The starting design is an 88-residue minibinder that lays its first and fourth helices against a polyphosphate kinase-2-related domain-containing protein from Bacteroidota.

Target: MSKHATPDLTKLPSRAPAEFHKEHTLRELKRIRQELIELQYRLYAENRHSVLVILQGMDASGKDGLIRRVFSGLNPQGVQVHSFKEPTAEELAHDFLWRVHQQAPARGMLQVFNRSHYEDVLITRVQGLIPAEEAKRRFVAINNFEKLLQQAGTTVLKFYLHVSEAEQRERLLERTLDPDKQWKYEAGDEEKARQWPQYRAVYEDVFRHCSPASCPWHLVPADQNWYKAYVVARTLRDALLRLDPQLPAPKATRKPVS

Starting design: GNPLYDRYVNAFRITWQALGLPPVPQRELEEIFEEFLEYLAEHEPDFDDRKVRREGTGRSERERDDFDRFLDLIDRNFERFIDEWQRQ

A model of the two together, with the target as the first chain:
Amino acid sequence: MSKHATPDLTKLPSRAPAEFHKEHTLRELKRIRQELIELQYRLYAENRHSVLVILQGMDASGKDGLIRRVFSGLNPQGVQVHSFKEPTAEELAHDFLWRVHQQAPARGMLQVFNRSHYEDVLITRVQGLIPAEEAKRRFVAINNFEKLLQQAGTTVLKFYLHVSEAEQRERLLERTLDPDKQWKYEAGDEEKARQWPQYRAVYEDVFRHCSPASCPWHLVPADQNWYKAYVVARTLRDALLRLDPQLPAPKATRKPVS
Amino acid sequence: GNPLYDRYVNAFRITWQALGLPPVPQRELEEIFEEFLEYLAEHEPDFDDRKVRREGTGRSERERDDFDRFLDLIDRNFERFIDEWQRQ
Repeated sequence: MSKHATPDLTKLPSRAPAEFHKEHTLRELKRIRQELIELQYRLYAENRHSVLVILQGMDASGKDGLIRRVFSGLNPQGVQVHSFKEPTAEELAHDFLWRVHQQAPARGMLQVFNRSHYEDVLITRVQGLIPAEEAKRRFVAINNFEKLLQQAGTTVLKFYLHVSEAEQRERLLERTLDPDKQWKYEAGDEEKARQWPQYRAVYEDVFRHCSPASCPWHLVPADQNWYKAYVVARTLRDALLRLDPQLPAPKATRKPVS
Repeated sequence: GNPLYDRYVNAFRITWQALGLPPVPQRELEEIFEEFLEYLAEHEPDFDDRKVRREGTGRSERERDDFDRFLDLIDRNFERFIDEWQRQ
């Protein structure tokens, strides 16, 4: 069993290192997104590898905005996003990976998970829905599932968008100033702020148990939107470069149906 | 046939999927996207739908900057638009 040190989320950097500057990093992000367009096109055309991007983070970590900034310019035939919401009755009637496996990418595809199977060792624990012994069994199942995907040709990239407790509180407060959402936000905003320490503990367990060297978590400073987008895009670009997808050789083309 | 228009539709589709909305056929999604452009025209004084409809490859610096500004418009408007659209 691994005895590696677990990151302390209260000490984990939530902001960009000092050598990164917003304008320069945004210019690099634009360049990287152009590279992603070409690489993703080749991934799709080669039809050999697949890529799974998993995004997790506390409430207000900016998962939706990141997805827009990194993935919106790509070829729609080869990119899909799936959001895992509260499970349906049918999903609950199966093991917790049943609904997740159905969304794993086919060869040639880039699949993005907005939340993931990790919810079943995160919110389920915060809400007291499973005991600690079940969480341990689920960690093993998750590691085996991700290994199965890798053995089938899927590159799995896992990103935790790390916002500081202070930044989360500030972003939740800003929601109360939006008159279109004010009535709903007040009902839950104080409770969400109180849950940061509980989510800290369960996330630290995830990193302790589900971050093998072959499929690690990337812990991304997320207090600054420009930096987190850059880190995710760069990491994805580098993974695609390592896969080195190739356009297939030209072949005889059937006539279009007229 | 307009690659630039297709990029804007794809930004809408990616956001639709990220919000977890039920999937719809591509043609229906494009119709909803057109309603979203009308919504932007009503709610964003600087919105210029000619940039969405212009022929182009999407590769120039101006085209990339316009696309990023459109992502800002999605950030500001998408959830309100969807909430109103679902009430129909």

Helix 1 runs from the target's loop around Pro76 along the strand carrying Val79 to Ser83, mixing hydrophobic packing with hydrogen bonds to the backbone. Helix 4 presents a row of aspartates to the target's Lys30, Arg33, Arg68 and Arg69. The structures and the effects of the mutations, which are all in the binder, come from computational prediction rather than measurement.

With the starting design as the current lead, we begin with Ile14Val/Gln17Glu. Ile14 rests against target Ile67, Val79 and Val81, while Gln17 hydrogen-bonds to target Gln80 and the neighbouring backbone. Predicted affinity decreases sharply. Val14 reaches only Ile67, and Glu17 keeps the backbone bonds but loses Gln80, so both thinner packing and a missing polar contact may contribute.

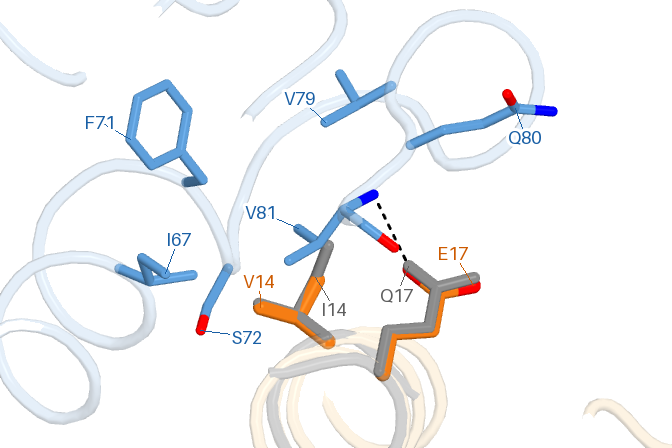
Ile14Val/Gln17Glu near target Ile67, Val79, Gln80 and Val81, with old side chains gray, new ones orange and target residues blue. The close-ups each come from a single predicted structure, whose polar contacts are dashed; a bond that most other predictions lack is treated as absent in the text.

Ala11Gly/Ile14Leu changes an alanine that just grazes target Ser72, along with the same isoleucine. This mutant ranks lower. Gly11 remains marginal, and Leu14 holds target Val81 but trades Ile67 and Val79 for Phe71. The differently branched side chain may fit less well, and glycine may also loosen the helix.

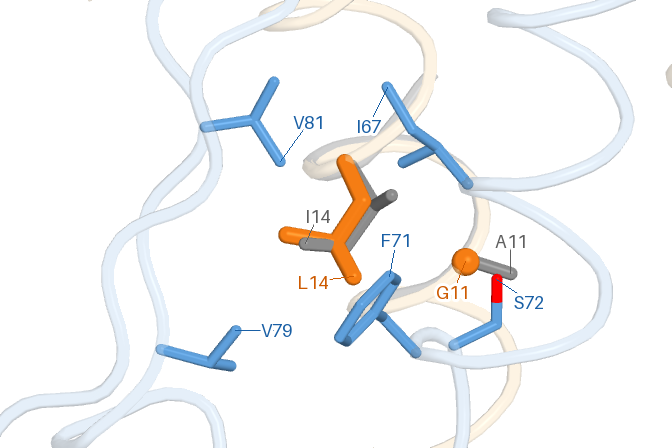
Ala11Gly/Ile14Leu beside target Ile67, Phe71, Ser72, Val79 and Val81.

Ile14Gln/Asp68Ser alters that hydrophobic contact and an aspartate that forms a salt bridge with target Arg33. It is expected to be a much weaker binder. No reliable binding mode emerges, but a polar amide on a greasy patch and the loss of a charge pair are both plausible costs.

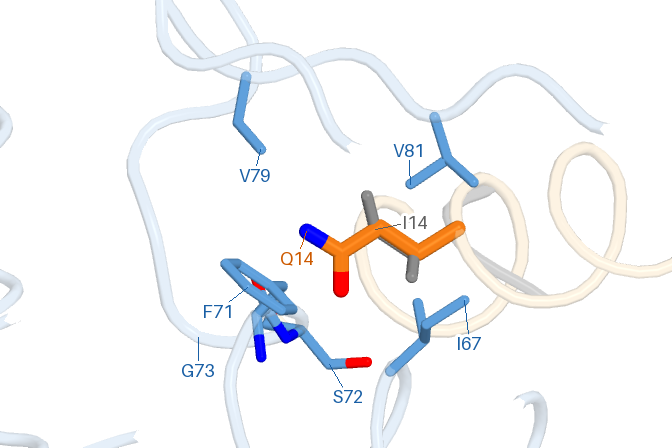
Ile14Gln laid onto the earlier design's pose, near target Ile67, Phe71, Val79 and Val81.

In Ile74Leu/Gln86Arg, the isoleucine lies against target Arg68 and the glutamine has no persistent partner on the target. The predicted effect is neutral. Leu74 takes over the same packing and Arg86 stays out of the interface, consistent with a conservative exchange. The current lead stands.

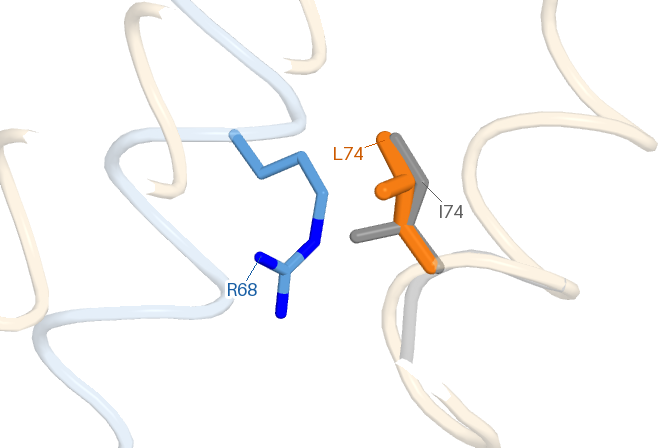
Ile74Leu next to target Arg68.

Ile74Trp/Asp75Tyr replaces that isoleucine and its neighbour, which pairs with both Arg68 and Arg69 of the target. The mutant ranks far lower, and its placement on the target is uncertain. Two large aromatic rings may crowd the arginines, which also lose a compensating negative charge.

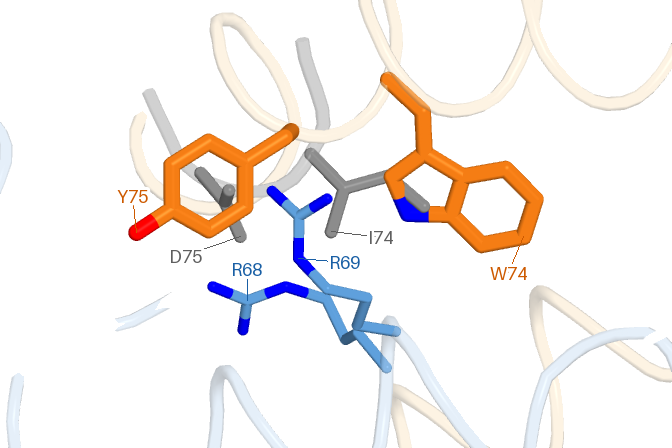
Ile74Trp/Asp75Tyr with target Arg68 and Arg69.

Glu30Arg/Ile74Leu combines a charge reversal in helix 2, where Glu30 makes no lasting target contact, with another change to the residue on target Arg68. It is predicted to improve binding and becomes the current lead, with both mutations carried forward. Leu74 packs as before and Arg30 finds no steady partner, so the contacts do not explain the gain. Since leucine was neutral alongside Gln86Arg, an indirect effect of Arg30 is possible, though it is never tested alone.

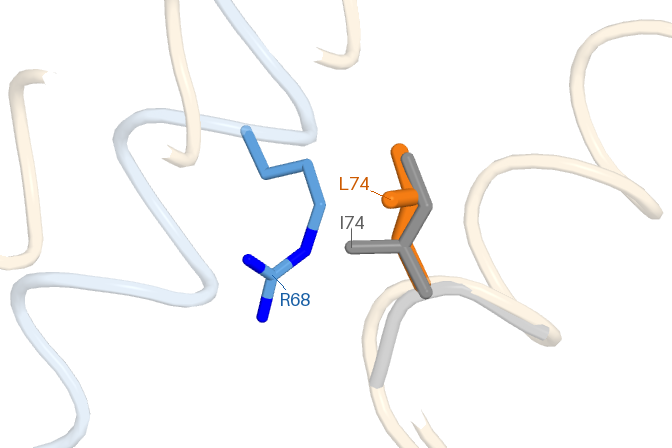
Ile74Leu against target Arg68.

Next is Arg13Ala/Ala18Met. Arg13 hydrogen-bonds to the backbone of target Pro76 and Val79, and Ala18 sits against target Ile67. Predicted affinity decreases. Ala13 still touches Pro76 but cannot make those bonds. Met18 adds packing on target Asp64 and Val81, yet its backbone bond to Asn114 disappears. Binder Asn10 loses its backbone bonds and Ile14 leaves target Ile67, while binder Arg7 picks up target Gln34 and Ile37. Together these changes suggest that helix 1 has shifted in its seat.

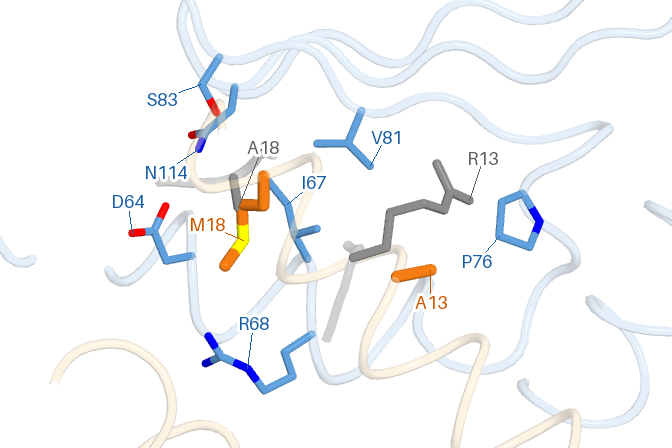
Arg13Ala/Ala18Met near target Asp64, Ile67, Pro76, Val81 and Asn114.

Asp68Leu/Asp75Glu changes the aspartate paired with target Arg33 and the one paired with target Arg68 and Arg69. The predicted effect is strongly negative, and the complex cannot be modelled with confidence. Leucine cannot form a salt bridge, and glutamate, though still acidic, may put its charge in the wrong place.

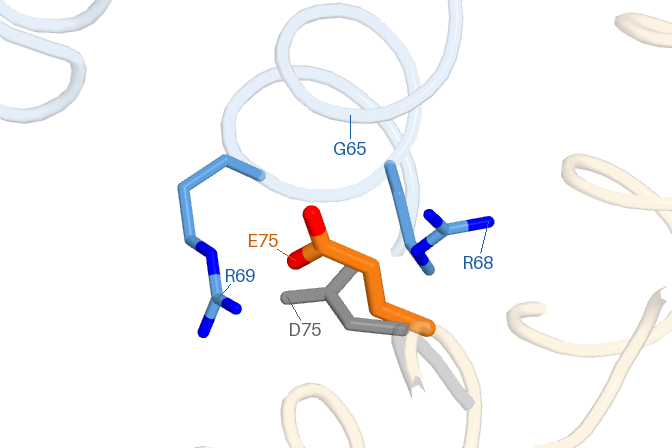
Asp75Glu laid onto the earlier design's pose, beside target Gly65, Arg68 and Arg69.

In Asn10Val/Glu79Asp, the asparagine hydrogen-bonds to the backbone of target Ser72 and Leu74. The glutamate touches target Trp183 and Lys184 and lies near the like-charged Asp64. This mutant is expected to bind much more weakly. Val10 keeps only packing on target Pro76, and Asp79 only Trp183; binder Arg13 and Arg80 also lose packing. Valine's inability to hydrogen-bond to the loop is a likely contributor.

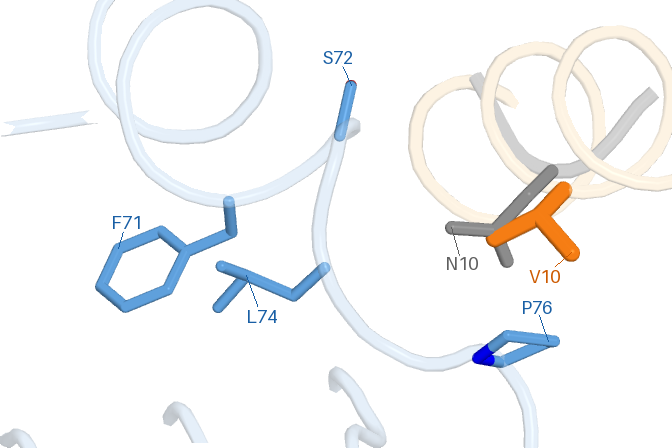
Asn10Val at the target's Phe71, Ser72, Leu74 and Pro76.

Asp72Glu/Glu79Thr lengthens an aspartate paired with target Arg69 and replaces the glutamate by target Trp183 and Lys184. It ranks far lower. Glu72 finds no stable partner and Thr79 retains just Trp183. Binder Asp68 and Asp75 also lose their links to target Arg69, and Thr15 its hydrogen bond to target Arg68. The network around these arginines appears to depend on geometry as well as charge.

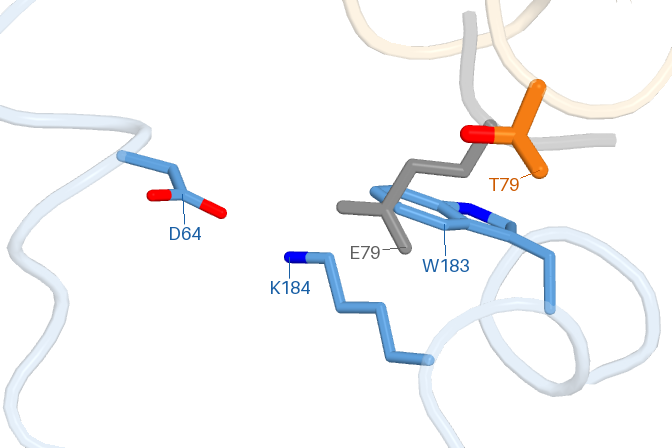
Glu79Thr near target Asp64, Trp183 and Lys184.

Asn10Tyr/Leu71Thr involves the loop-binding asparagine and a leucine that lies across target Arg68 and Arg69. Predicted affinity decreases steeply, with no dependable model of the complex. Tyrosine may be too large to approach the loop backbone, while threonine offers less nonpolar surface to the arginine stems.

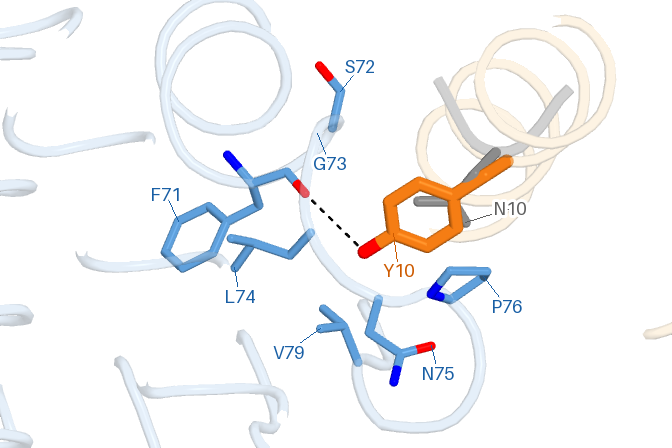
Asn10Tyr beside the target stretch from Phe71 to Pro76, and Val79.

Gln17Tyr/Glu79Tyr puts aromatic rings in place of the glutamine bonded to target Gln80 and Val81 and the glutamate by target Trp183 and Lys184. It is predicted to impair binding severely. Tyr17 still packs on Val81, but the hydrogen bonds to Gln80 and the Val81 backbone are gone. Tyr79 touches only Trp183, and binder Asp75 parts from target Arg69. The added bulk seems a poor substitute for these polar contacts.

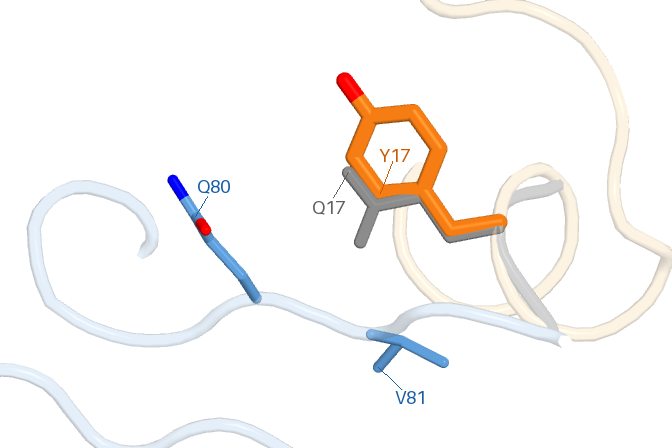
Gln17Tyr with target Gln80 and Val81.

Ala11Ile/Asp68Asn enlarges the alanine at the edge of target Ser72 and neutralises the partner of target Arg33. The mutant ranks much lower and has no well-defined position on the target. Asparagine has nearly the shape of aspartate, so the missing charge may matter, but crowding by Ile11 could equally be responsible.

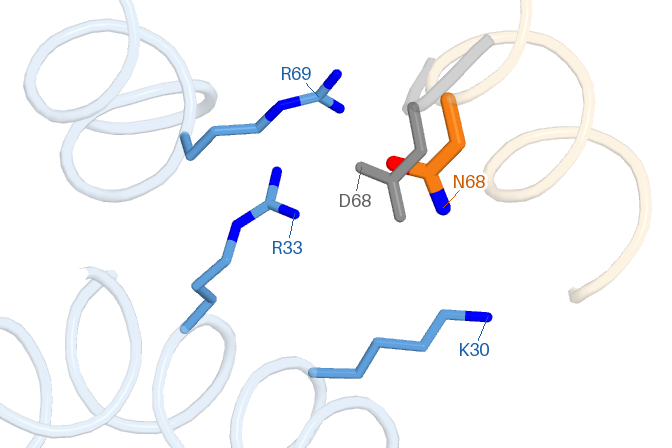
Asp68Asn near target Lys30, Arg33 and Arg69.

Now take Ile14Met/Glu79Ile. In the current lead, Ile14 contacts target Ile67, Ser72 and Val81, and Glu79 contacts target Trp183 and Lys184. The predicted effect is large and negative. Met14 keeps Ser72 but exchanges Ile67 and Val81 for Phe71 and Val79. Ile79 keeps only Trp183, and binder Thr15 loses its bond to target Arg68. As with leucine, hydrophobicity alone may not reproduce the fit of isoleucine at position 14.

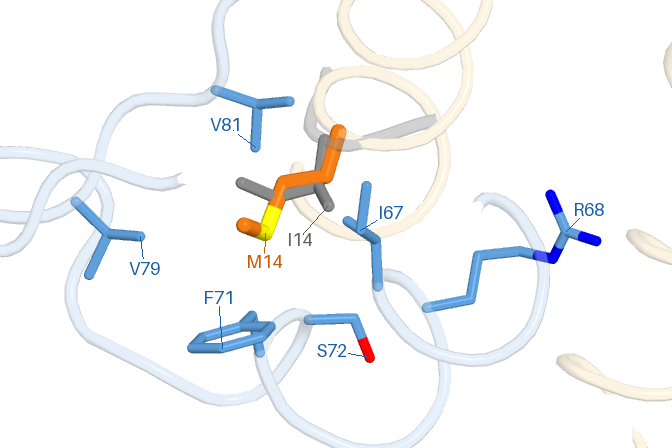
Ile14Met among target Ile67, Phe71, Ser72, Val79 and Val81.

In Thr15Ser/Arg64Ile, the threonine both hydrogen-bonds to and packs against target Arg68, and the arginine leans on target Gln34. This mutant is expected to be a stronger binder, and both mutations pass into the current lead. Ser15 preserves the hydrogen bond without the packing, while Ile64 contacts target Lys30 as well as Gln34. Replacing a positive charge near a lysine with a nonpolar side chain is an attractive explanation, although the two mutations are not separated.

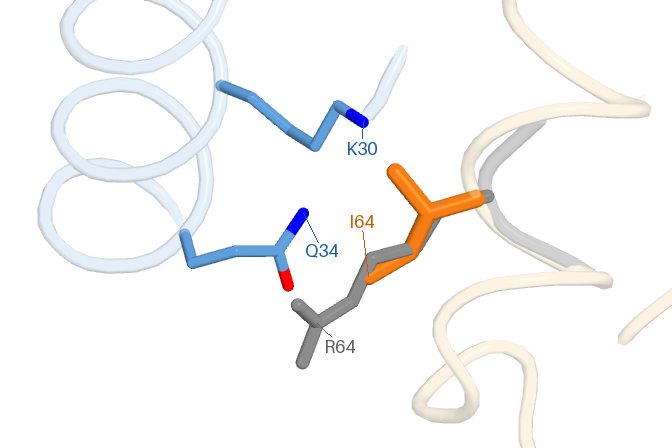
Arg64Ile against target Lys30 and Gln34.

Ser15Thr/Leu74Met changes two residues that meet target Arg68, the serine through a hydrogen bond and the leucine through packing. It ranks lower. Thr15 regains its packing, Met74 still touches the arginine, and binder Ile14 even adds target Val79, so the contacts offer no clear reason. With methionine introduced alongside it, the reversion does not establish that serine is preferable.

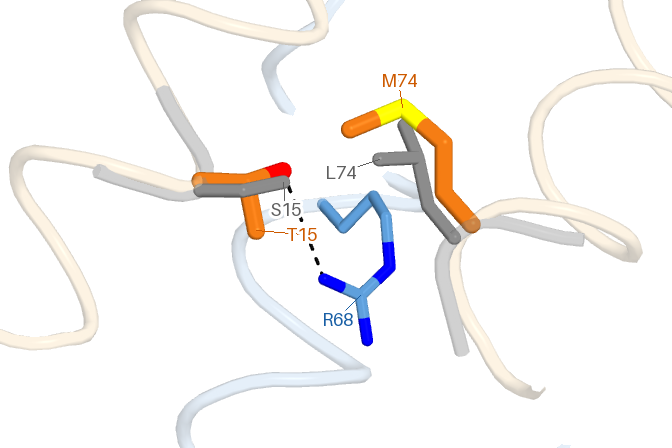
Ser15Thr/Leu74Met around target Arg68.

Glu79Asp/Arg80Asp alters two residues that pack on target Trp183; the glutamate is also near target Asp64, and the arginine hydrogen-bonds to the backbone of target Asp180. Predicted affinity is essentially unchanged, and the current lead is retained. Asp79 withdraws from the target, Asp80 forms a salt bridge with target Lys184, and binder Arg87 moves onto Trp183. The new contacts may offset the lost ones. Tolerance of Asp79 here also points toward Asn10Val as the main cost in the earlier pairing, though the backgrounds differ.

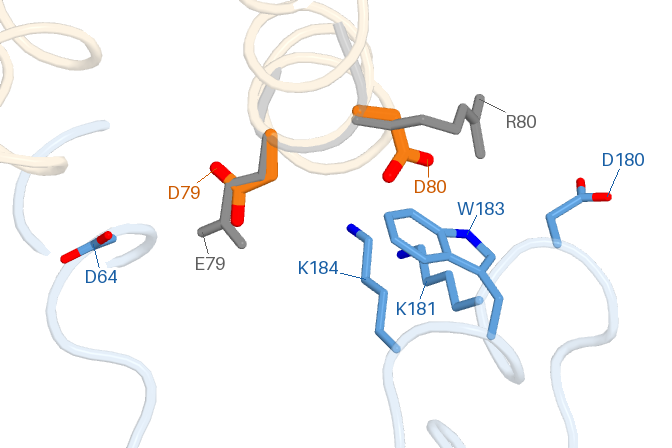
Glu79Asp/Arg80Asp near target Asp64, Asp180, Trp183 and Lys184.

The best design overall is Thr15Ser/Glu30Arg/Arg64Ile/Ile74Leu, which ranks far higher than the start and has a confidently predicted interface.

Final design: GNPLYDRYVNAFRISWQALGLPPVPQRELREIFEEFLEYLAEHEPDFDDRKVRREGTGRSEREIDDFDRFLDLLDRNFERFIDEWQRQ

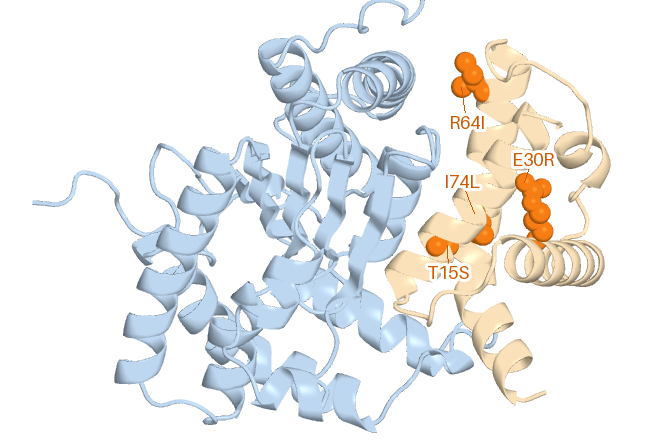
The final complex, with the target pale blue, the binder pale orange and the side chains that differ from the start as orange spheres.

Because the mutations came in pairs, the preferences at individual positions remain inferences. On helix 1, the predictions favor side chains that hydrogen-bond to the target's exposed backbone: Asn10 and Arg13 at the loop around Pro76, and Gln17 along the strand at Gln80 and Val81. Between them they favor isoleucine at 14 on target Ile67 and Val81, a small hydroxyl at 15 for target Arg68, and alanines at 11 and 18.

On helix 4, they favor aspartates at 68, 72 and 75 facing target Arg33, Arg68 and Arg69, with the untested Asp65 paired to target Lys30. Medium-sized aliphatic residues complete that face: Leu71 and Leu74 on the arginine stems, and Ile64 by target Lys30 and Gln34. Binder positions 79 and 80 can accept a different arrangement of charges, although every mutant with an uncharged residue at 79 ranks far lower. The changes to avoid, as modelled, are neutralising or lengthening the central aspartates, removing the hydrogen-bonding side chains of helix 1, reshaping Ile14, and putting bulky aromatics into these close-fitting sites.